The target was a DUF968 domain-containing protein.

Target sequence: MTVISKFAYVRSRELLDAIKTLPCQCCGAAGPSDPAHSNQSVHGKGKSIKASDVFVAALCRTCHRLIDQGSRLSREERVAIWTAAWRSTVRELLRRGIWPTQIPVPDTRVFN

Starting nanobody, numbered sequentially along the chain: EVQLVESGGGLVQPGGSLTLSCAASGSFGIPFFMAWYRQAPGKKRELVAGILGTGEGDYMDSVKGRFTISRDNAKNSVYLQMNSLRAEDTAVYYCAARTTEGGRLSAYWGQGTLVTVSS

A model of the two together, with the target as the first chain:
């Protein structure tokens, strides 16, 4: 079942700017982080279309490269790593109180 | 030299529970990612669950809600709590760790622990 929701096709500079202020949610390296969009079609990714901005993980350049281009990581590992980092990103933005108020917060337990 | 050692496998009835443990011997820093894989007879090894150093994890669909991965970074240990076990969960379970040193990925594997779910 494909989730069609109010989270599809969100584009928010404010959200991406907030994500950049976080340390890497994969390895913990100090910021600024890259906003790393999901590579999964269930999150709105197409060949020439980025996933919704609510499906973005805060990653340092090294971790971003590893999950996008890491030949030593399986696809399943890259997906698992990104998904865990995304959950941490949403949680940390909420903890810091910097999730934009007009952007709906995804339930990270549903969009695995 | 680093070694990962699994324990906690065994025979259990359907609906039962087991906790798998994996401890690192030797010295490496905190892995950015630790995971449990499993391999059933005649099948390819598959990722069951993974967990970042921050404590956030992810699961394959068939185990969500039944399995919980956790880690203790002070001990470089990872655990898999398996509840509501089913016959299809029968497999050799492998611990894995992924580290990066100077931007280079290193991969470590345990020897495996057998889990059999049978009445």
């Amino acid at each position: 079942m494909t989730v069609i929701s109010k989270f599809a096709y969100v584009r928010s500079r404010e959200l991406l700017d907030a994500i950049k202020t976080l340390p890497c949610q994969c390895c913990g390296a100090a910021g600024p982080s890259d906003p790393a969009h999901s590579n999964q079609s269930v999150h709105g990714k197409g060949k020439s279309i980025k996933a919704s901005d609510v499906f973005v993980a805060a990653l340092c350049r090294t971790c971003h490269r590893l999950i996008d281009q890491g030949s030593r990581l399986s696809r399943e590992e890259r997906v698992a790593i990104w998904t865990a980092a995304w959950r941490s990103t949403v949680r940390e933005l909420l903890r810091r109180g910097i999730w934009p108020t007009q952007i709906p917060v995804p339930d990270t337990r549903v969009f695995n | 030299e680093v070694q990962l050692v699994e324990s906690g496998g065994g025979l259990v009835q359907p609906g039962g529970s087991l906790t798998l443990s994996c401890a690192a011997s030797g010295s490496f820093g905190i892995p950015f990612f630790m995971a449990w894989y499993r391999q059933a007879p005649g099948k390819k090894r598959e990722l069951v669950a993974g967990i970042l150093g921050t404590g956030e994890g992810d699961y394959m669909d068939s185990v969500k809600g039944r399995f919980t991965i956790s880690r203790d970074n002070a001990k470089n240990s990872v655990y898999l709590q398996m509840n509501s076990l089913r016959a299809e969960d029968t497999a050799v379970y492998y611990c894995a760790a992924r580290t990066t040193e100077g931007g280079r990925l290193s991969a470590y594997w345990g020897q495996g622990t057998l889990v059999t779910v049978s009445s």

Every structure and binding outcome here was predicted by computation rather than measured.

## Mutant 1: R104W

So, the R104W mutant versus the starting design: it was predicted to bind more weakly. In the binder's CDR3, R104 had sat near the target's R72, positive charge beside positive charge. Tryptophan removed that pairing but found no lasting contact, and the binder's F33 lost touch with the target's E77. Relieving a possible repulsion was apparently not enough, and the starting design stayed.

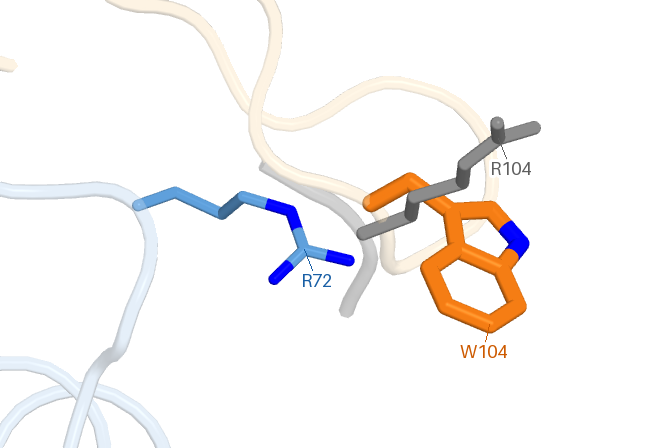
R104W near the target's R72, with the old side chain in gray, the new one in orange and the target residue in blue. Only one of the repeated predictions is pictured each time, with dashes for its possible hydrogen bonds; the text follows the consensus of the predictions, so the two can differ.

## Mutant 2: E56Q and G57E

Following E56Q and G57E in CDR2, the target was predicted to be bound about as well as before. At position 56, a salt bridge to the target's R91 became a hydrogen bond, while position 57 lost its backbone hydrogen bond to the target's R87. New hydrogen bonds from the binder's G53 and T54 to the target's backbone may have compensated. Neither replacement was kept.

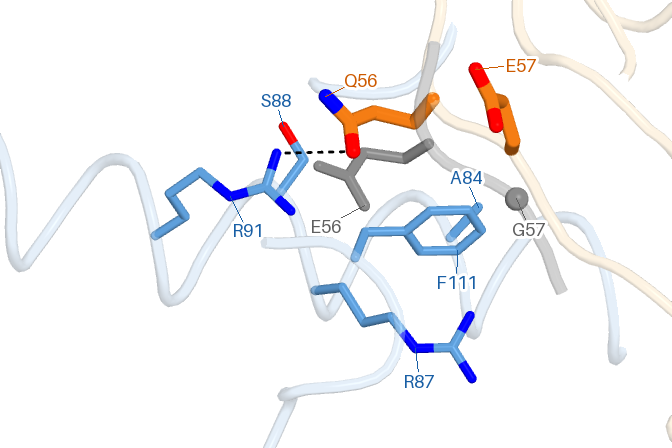
E56Q and G57E with the target's A84, R87, S88 and R91.

## Mutant 3: G57Y

The prediction for G57Y: probably a far worse binder. Glycine had hydrogen-bonded through its backbone to the target's R87. The tyrosine mutant could not be placed reliably on the target, so there were no new contacts to read. Perhaps a bulky ring did not suit this part of CDR2.

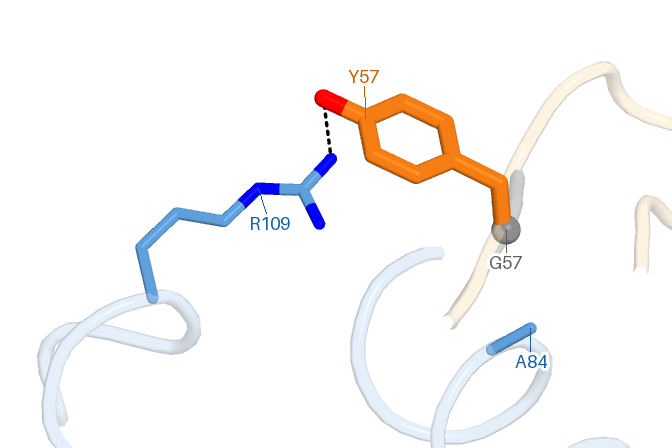
G57Y with the target's A84 and R109.

## Mutant 4: G57R and D58S

The G57R and D58S mutant, set against the starting design, was predicted to bind more weakly. Arginine preserved the backbone hydrogen bond to the target's R87. Serine still touched the target's A80 but gave up aspartate's salt bridge to R87 and its contact with T83. Either CDR2 replacement could have been responsible.

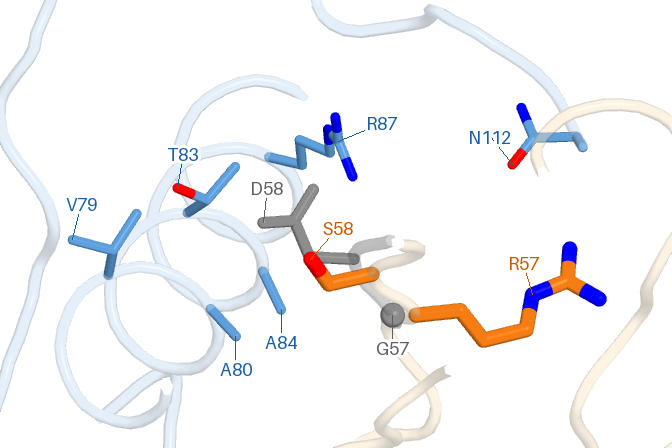
G57R and D58S with the target's A80, T83, A84 and R87.

## Mutant 5: G57H

After G57H, the target was expected to be bound far less well. The backbone hydrogen bond to the target's R87 survived, but the binder's D58 lost contact with the target's A80 and T83, as did its F33 with the target's E77. Together with the tyrosine result, this suggested that a rigid ring at 57 disturbed the surrounding fit.

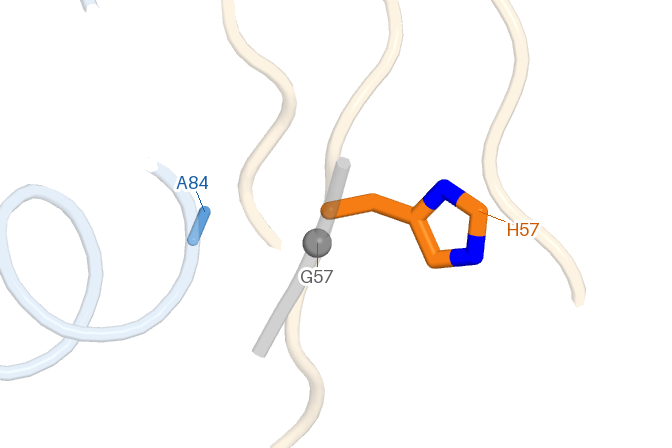
G57H beside the target's A84.

## Mutant 6: R98S

For R98S, the computed verdict was a probably much weaker binder. This CDR3 arginine had rested against the target's L73 and formed a salt bridge with E77. Serine held neither contact, and the binder's F33 also came away from E77. Size and charge had been removed together, so either loss might have mattered.

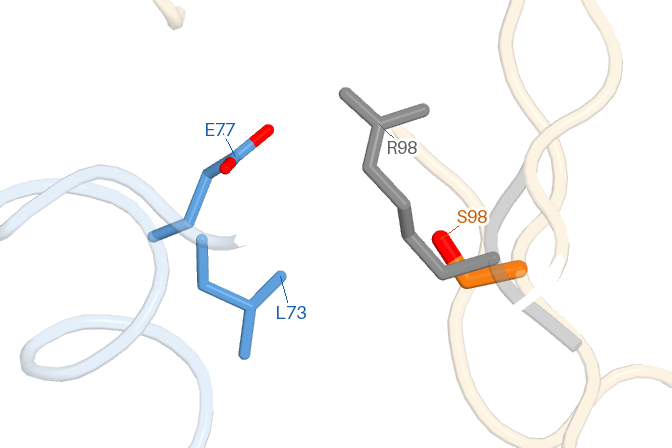
R98S with the target's L73 and E77.

## Mutant 7: L52Y

So, L52Y versus the best design so far, still the starting one: predicted binding was far weaker. In CDR2, L52 had nestled among the target's C26, I81, A84 and A85, a largely nonpolar patch. No trustworthy arrangement of the complex emerged with tyrosine, plausibly because its ring was too large for that space.

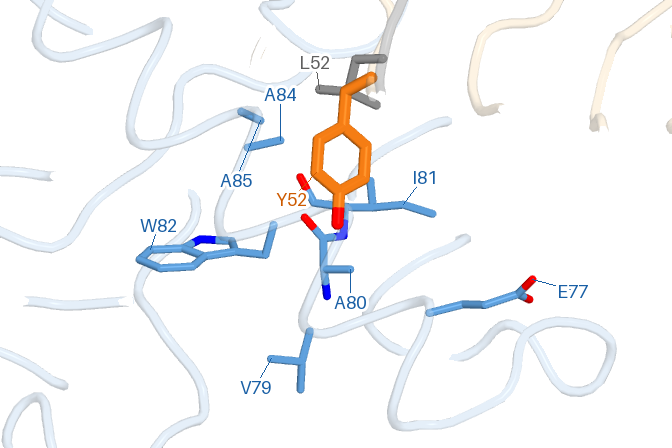
The L52Y mutant laid onto the earlier design's pose, with the target's A80, I81, A84 and A85.

## Mutant 8: D58F

Following D58F, the target was predicted to be bound better. Aspartate had touched the target's A80 and T83 and paired with R87. Phenylalanine gave up that salt bridge and lay against A80, I81 and A84, along one face of a target helix. Covering these nonpolar side chains probably outweighed the lost charge pair.

Contacts shifted elsewhere too. A few were lost, but in CDR1 the binder's F32 gained the target's C63 and I67, and its F33 gained L73. D58F was carried forward.

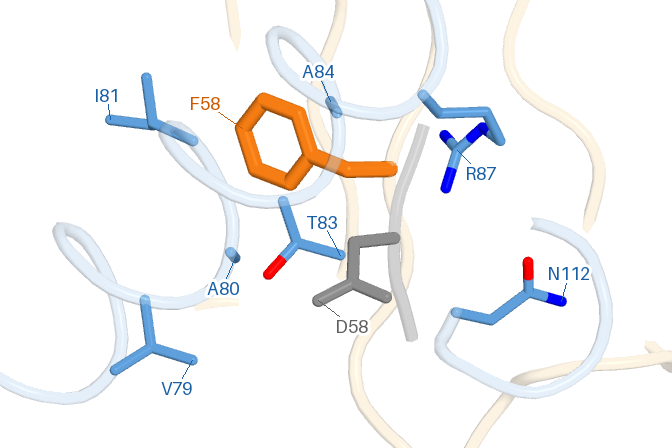
D58F with the target's A80, I81, T83, A84 and R87.

## Mutant 9: G53L

The prediction for G53L, made on the D58F design: probably a worse binder. This CDR2 position kept its backbone hydrogen bond with the target's C26, and leucine added a contact with C27. Its neighbors gave something up, though: L52 lost the target's I81, and T54 lost its own backbone bond to C26. The added side chain may have unsettled the loop, and glycine stayed.

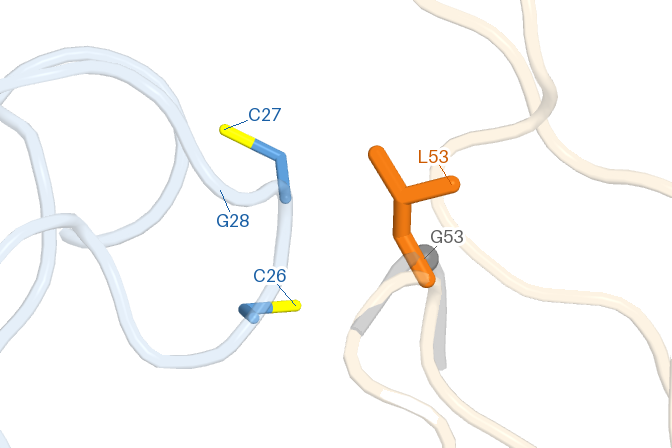
G53L beside the target's C26, C27 and G28.

## Mutant 10: R98F and R104E

The R98F and R104E mutant versus the best design so far: they were predicted to bind about equally. In CDR3, position 98 exchanged a salt bridge with the target's E77 and a hydrogen bond to its R72 backbone for contact with L73. The binder's E104 only grazed the target's R65. The salt bridge therefore seemed dispensable in this setting, with a large side chain still at 98. The pair was not kept.

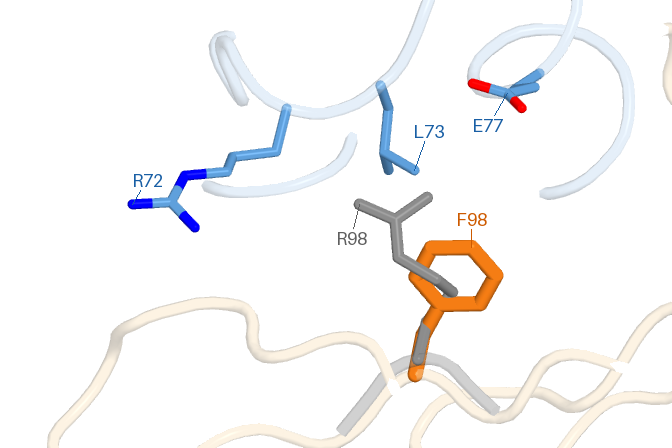
R98F with the target's R72, L73 and E77.

## Mutant 11: F32M and R98F

With F32M and R98F in place, the target was predicted to be bound better. In CDR1, methionine touched the same target residues as phenylalanine had: C26, C63, L66 and I67. The binder's F98 lost arginine's polar interactions and had no persistent partner, while its L52 lost the target's I81.

A flexible methionine might have fitted that nonpolar surface more comfortably, but the contacts did not explain the gain, and neither replacement was tested alone. Both were carried forward with D58F.

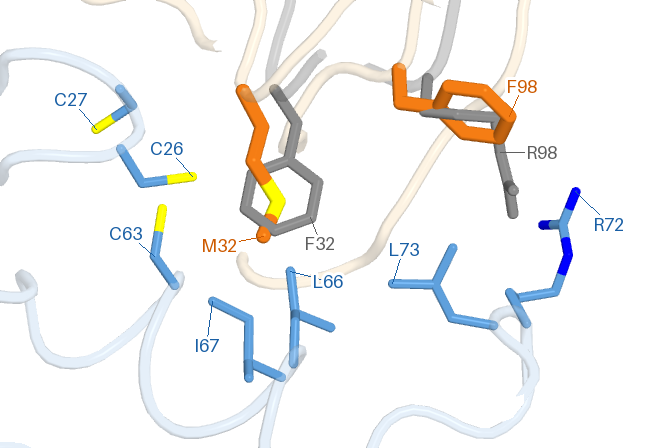
F32M and R98F with the target's C26, C63, L66, I67, R72 and L73.

## Mutant 12: L52H

On this new background, L52H came out of the prediction as probably a worse binder. Histidine kept leucine's contacts with the target's C26, A84 and A85, reached I81, and hydrogen-bonded to the backbone of I81 and A85. However, the binder's M32, F33 and Y37 lost the target's L66, L73 and E77, respectively. Accommodating a polar ring may have cost more than the new bonds returned.

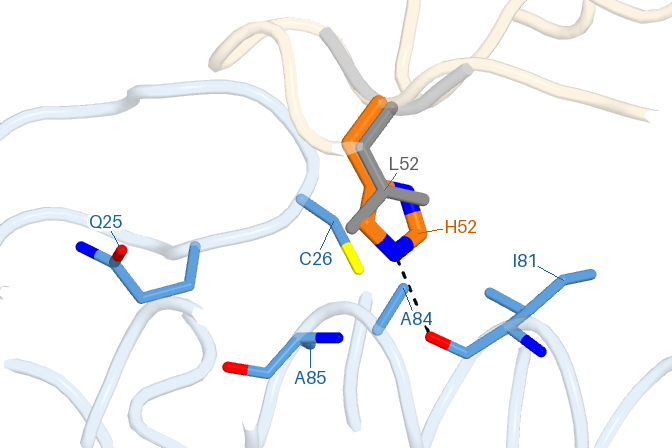
L52H among the target's C26, I81, A84 and A85.

## Mutant 13: L52Y

So, L52Y versus the best design so far: the mutant was predicted to bind far more weakly. Leucine had lain against the target's C26, A84 and A85, and tyrosine again left the binder without a dependable placement. The replacements kept elsewhere had apparently made no extra room here.

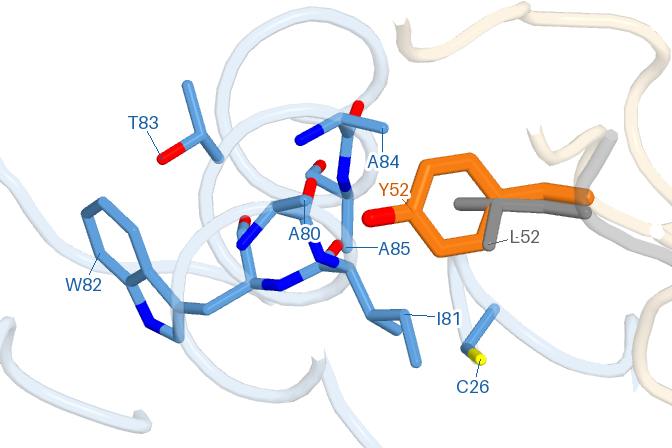
The L52Y mutant superimposed on the earlier design's pose, with the target's C26, I81, A84 and A85.

## Mutant 14: L52W

Following L52W, the target was expected to be bound far worse. Leucine's contacts with the target's C26, A84 and A85 gave way to a complex too uncertain to interpret. The pattern suggested a size limit between the target's loop and helix: histidine had been a setback, and the bigger rings much larger ones. Leucine remained.

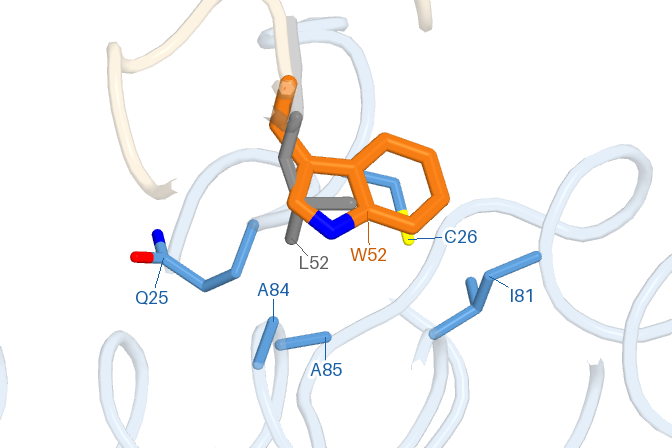
L52W with the target's C26, I81, A84 and A85.

## Mutant 15: T54V

The computed verdict on T54V: probably a better binder. Valine has nearly threonine's shape, with a methyl in place of the hydroxyl. This CDR2 position lost a hydrogen bond to the backbone of the target's Q25, but still touched Q25 and C26 and kept its backbone bond with C26. The binder's L52 also regained the target's I81. A nonpolar group may simply have been easier to bury there. T54V was carried forward.

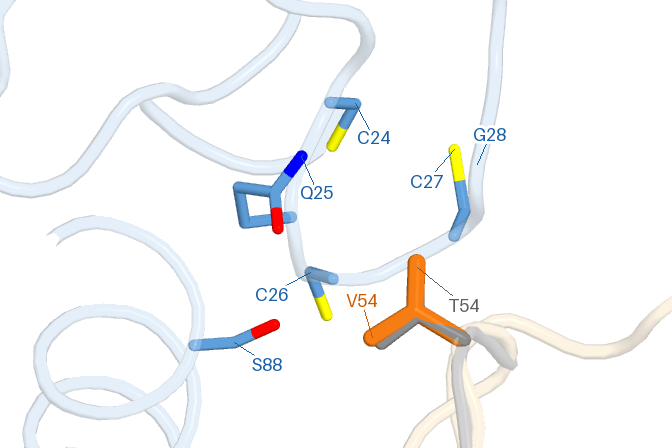
T54V beside the target's Q25, C26 and C27.

## Mutant 16: L52H

Against the best design so far, now carrying V54, the L52H mutant was predicted to bind more weakly. Histidine matched leucine's contacts and again hydrogen-bonded to the target's backbone at I81 and A85. This time the binder's F33 lost the target's L73, and its V54 no longer nestled against C26. Once more, local hydrogen bonds seemed to come at the expense of the wider fit.

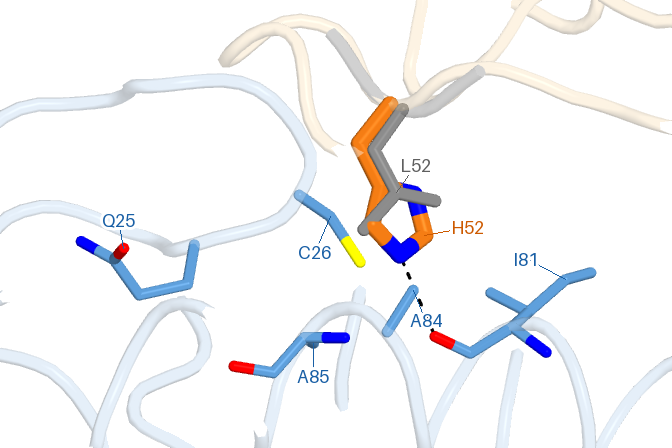
L52H with the target's Q25, C26, I81, A84 and A85.

## Mutant 17: R104E

After R104E, the target was predicted to be bound about as well as before. Both arginine and glutamate merely brushed the target's R65, which probably explained why reversing the charge mattered so little. The binder's T100 and L105 picked up the target's L66 and R72, respectively, without clear benefit. Arginine stayed.

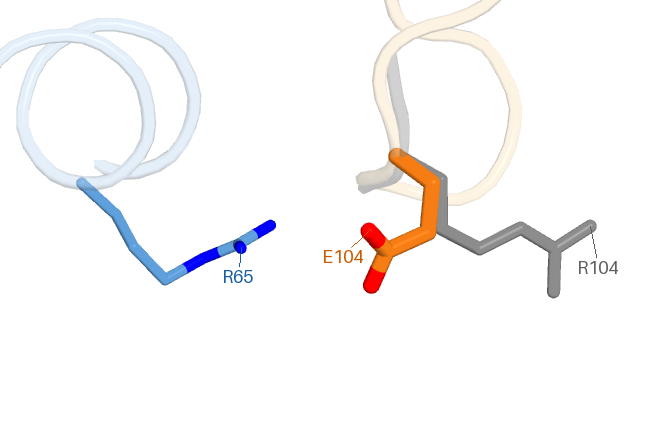
R104E near the target's R65.

## Mutant 18: G103D

The prediction for G103D: probably a neutral change. This CDR3 glycine had made a backbone hydrogen bond to the target's R65. Aspartate lost it and only skimmed R65 and L66, forming no salt bridge despite the positive charge nearby. The replacement was not kept.

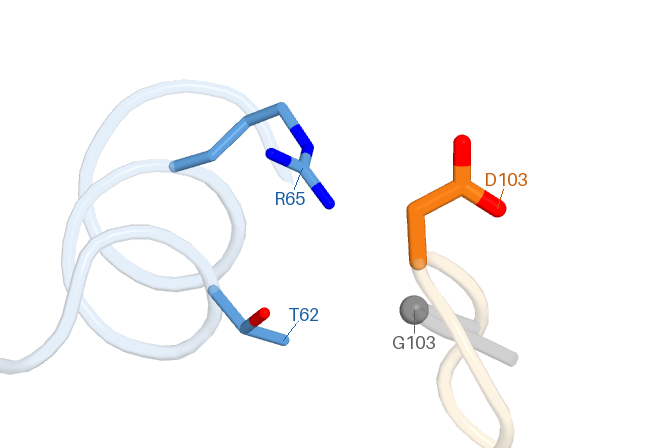
G103D with the target's T62 and R65.

## Mutant 19: G103N

So, G103N versus the best design so far: predicted binding was about the same. Asparagine also traded glycine's backbone hydrogen bond for glancing contact with the target's R65 and L66. With charged and neutral side chains behaving alike, this position appeared to contribute little, and glycine stayed.

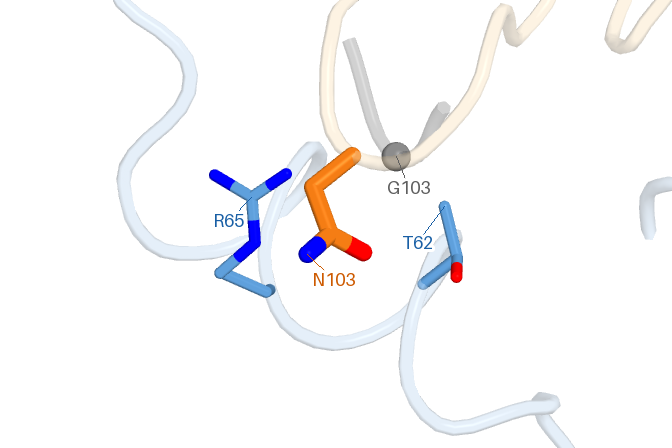
G103N with the target's T62 and R65.

## What the predictions favored

The overall best design carried F32M, T54V, D58F and R98F. It was predicted to bind far better than the starting nanobody, and its interface was modeled with confidence.

Final sequence: EVQLVESGGGLVQPGGSLTLSCAASGSFGIPMFMAWYRQAPGKKRELVAGILGVGEGFYMDSVKGRFTISRDNAKNSVYLQMNSLRAEDTAVYYCAAFTTEGGRLSAYWGQGTLVTVSS

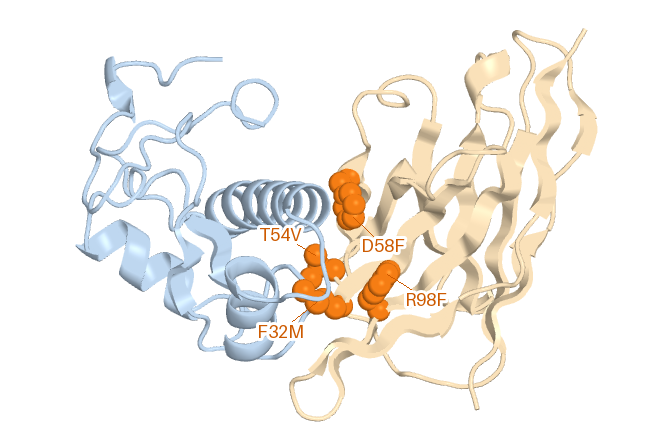
The whole final complex, with the target in pale blue, the binder in pale orange and the side chains that differ from the start as orange spheres.

What did this target want from a binder? Above all, the predictions favored a close nonpolar fit from CDR2: leucine at 52 between the target's C26 and its helix, phenylalanine at 58 over A80, I81 and A84, and valine at 54 against Q25 and C26. Glycine suited binder positions 53 and 57, whose backbones bonded to the target's C26 and R87. The binder's E56 formed salt bridges with R87 and R91, though its charge was not shown to be essential.

Around that core, the favored binder set nonpolar M32 against the target's C26, C63, L66 and I67, F33 against L73 and I81, and L105 against L66 and L73, while framework Y37 hydrogen-bonded to the target's E77. Binder position 98 accepted a large side chain, arginine or phenylalanine. Acidic replacements at 103 and 104 offered no clear gain.

The predictions argued against rings at binder positions 52 and 57, leucine at 53, serine at 98 and tryptophan at 104. Throughout, a well-fitting side chain that left its neighbors in place seemed to matter more than an extra hydrogen bond or salt bridge.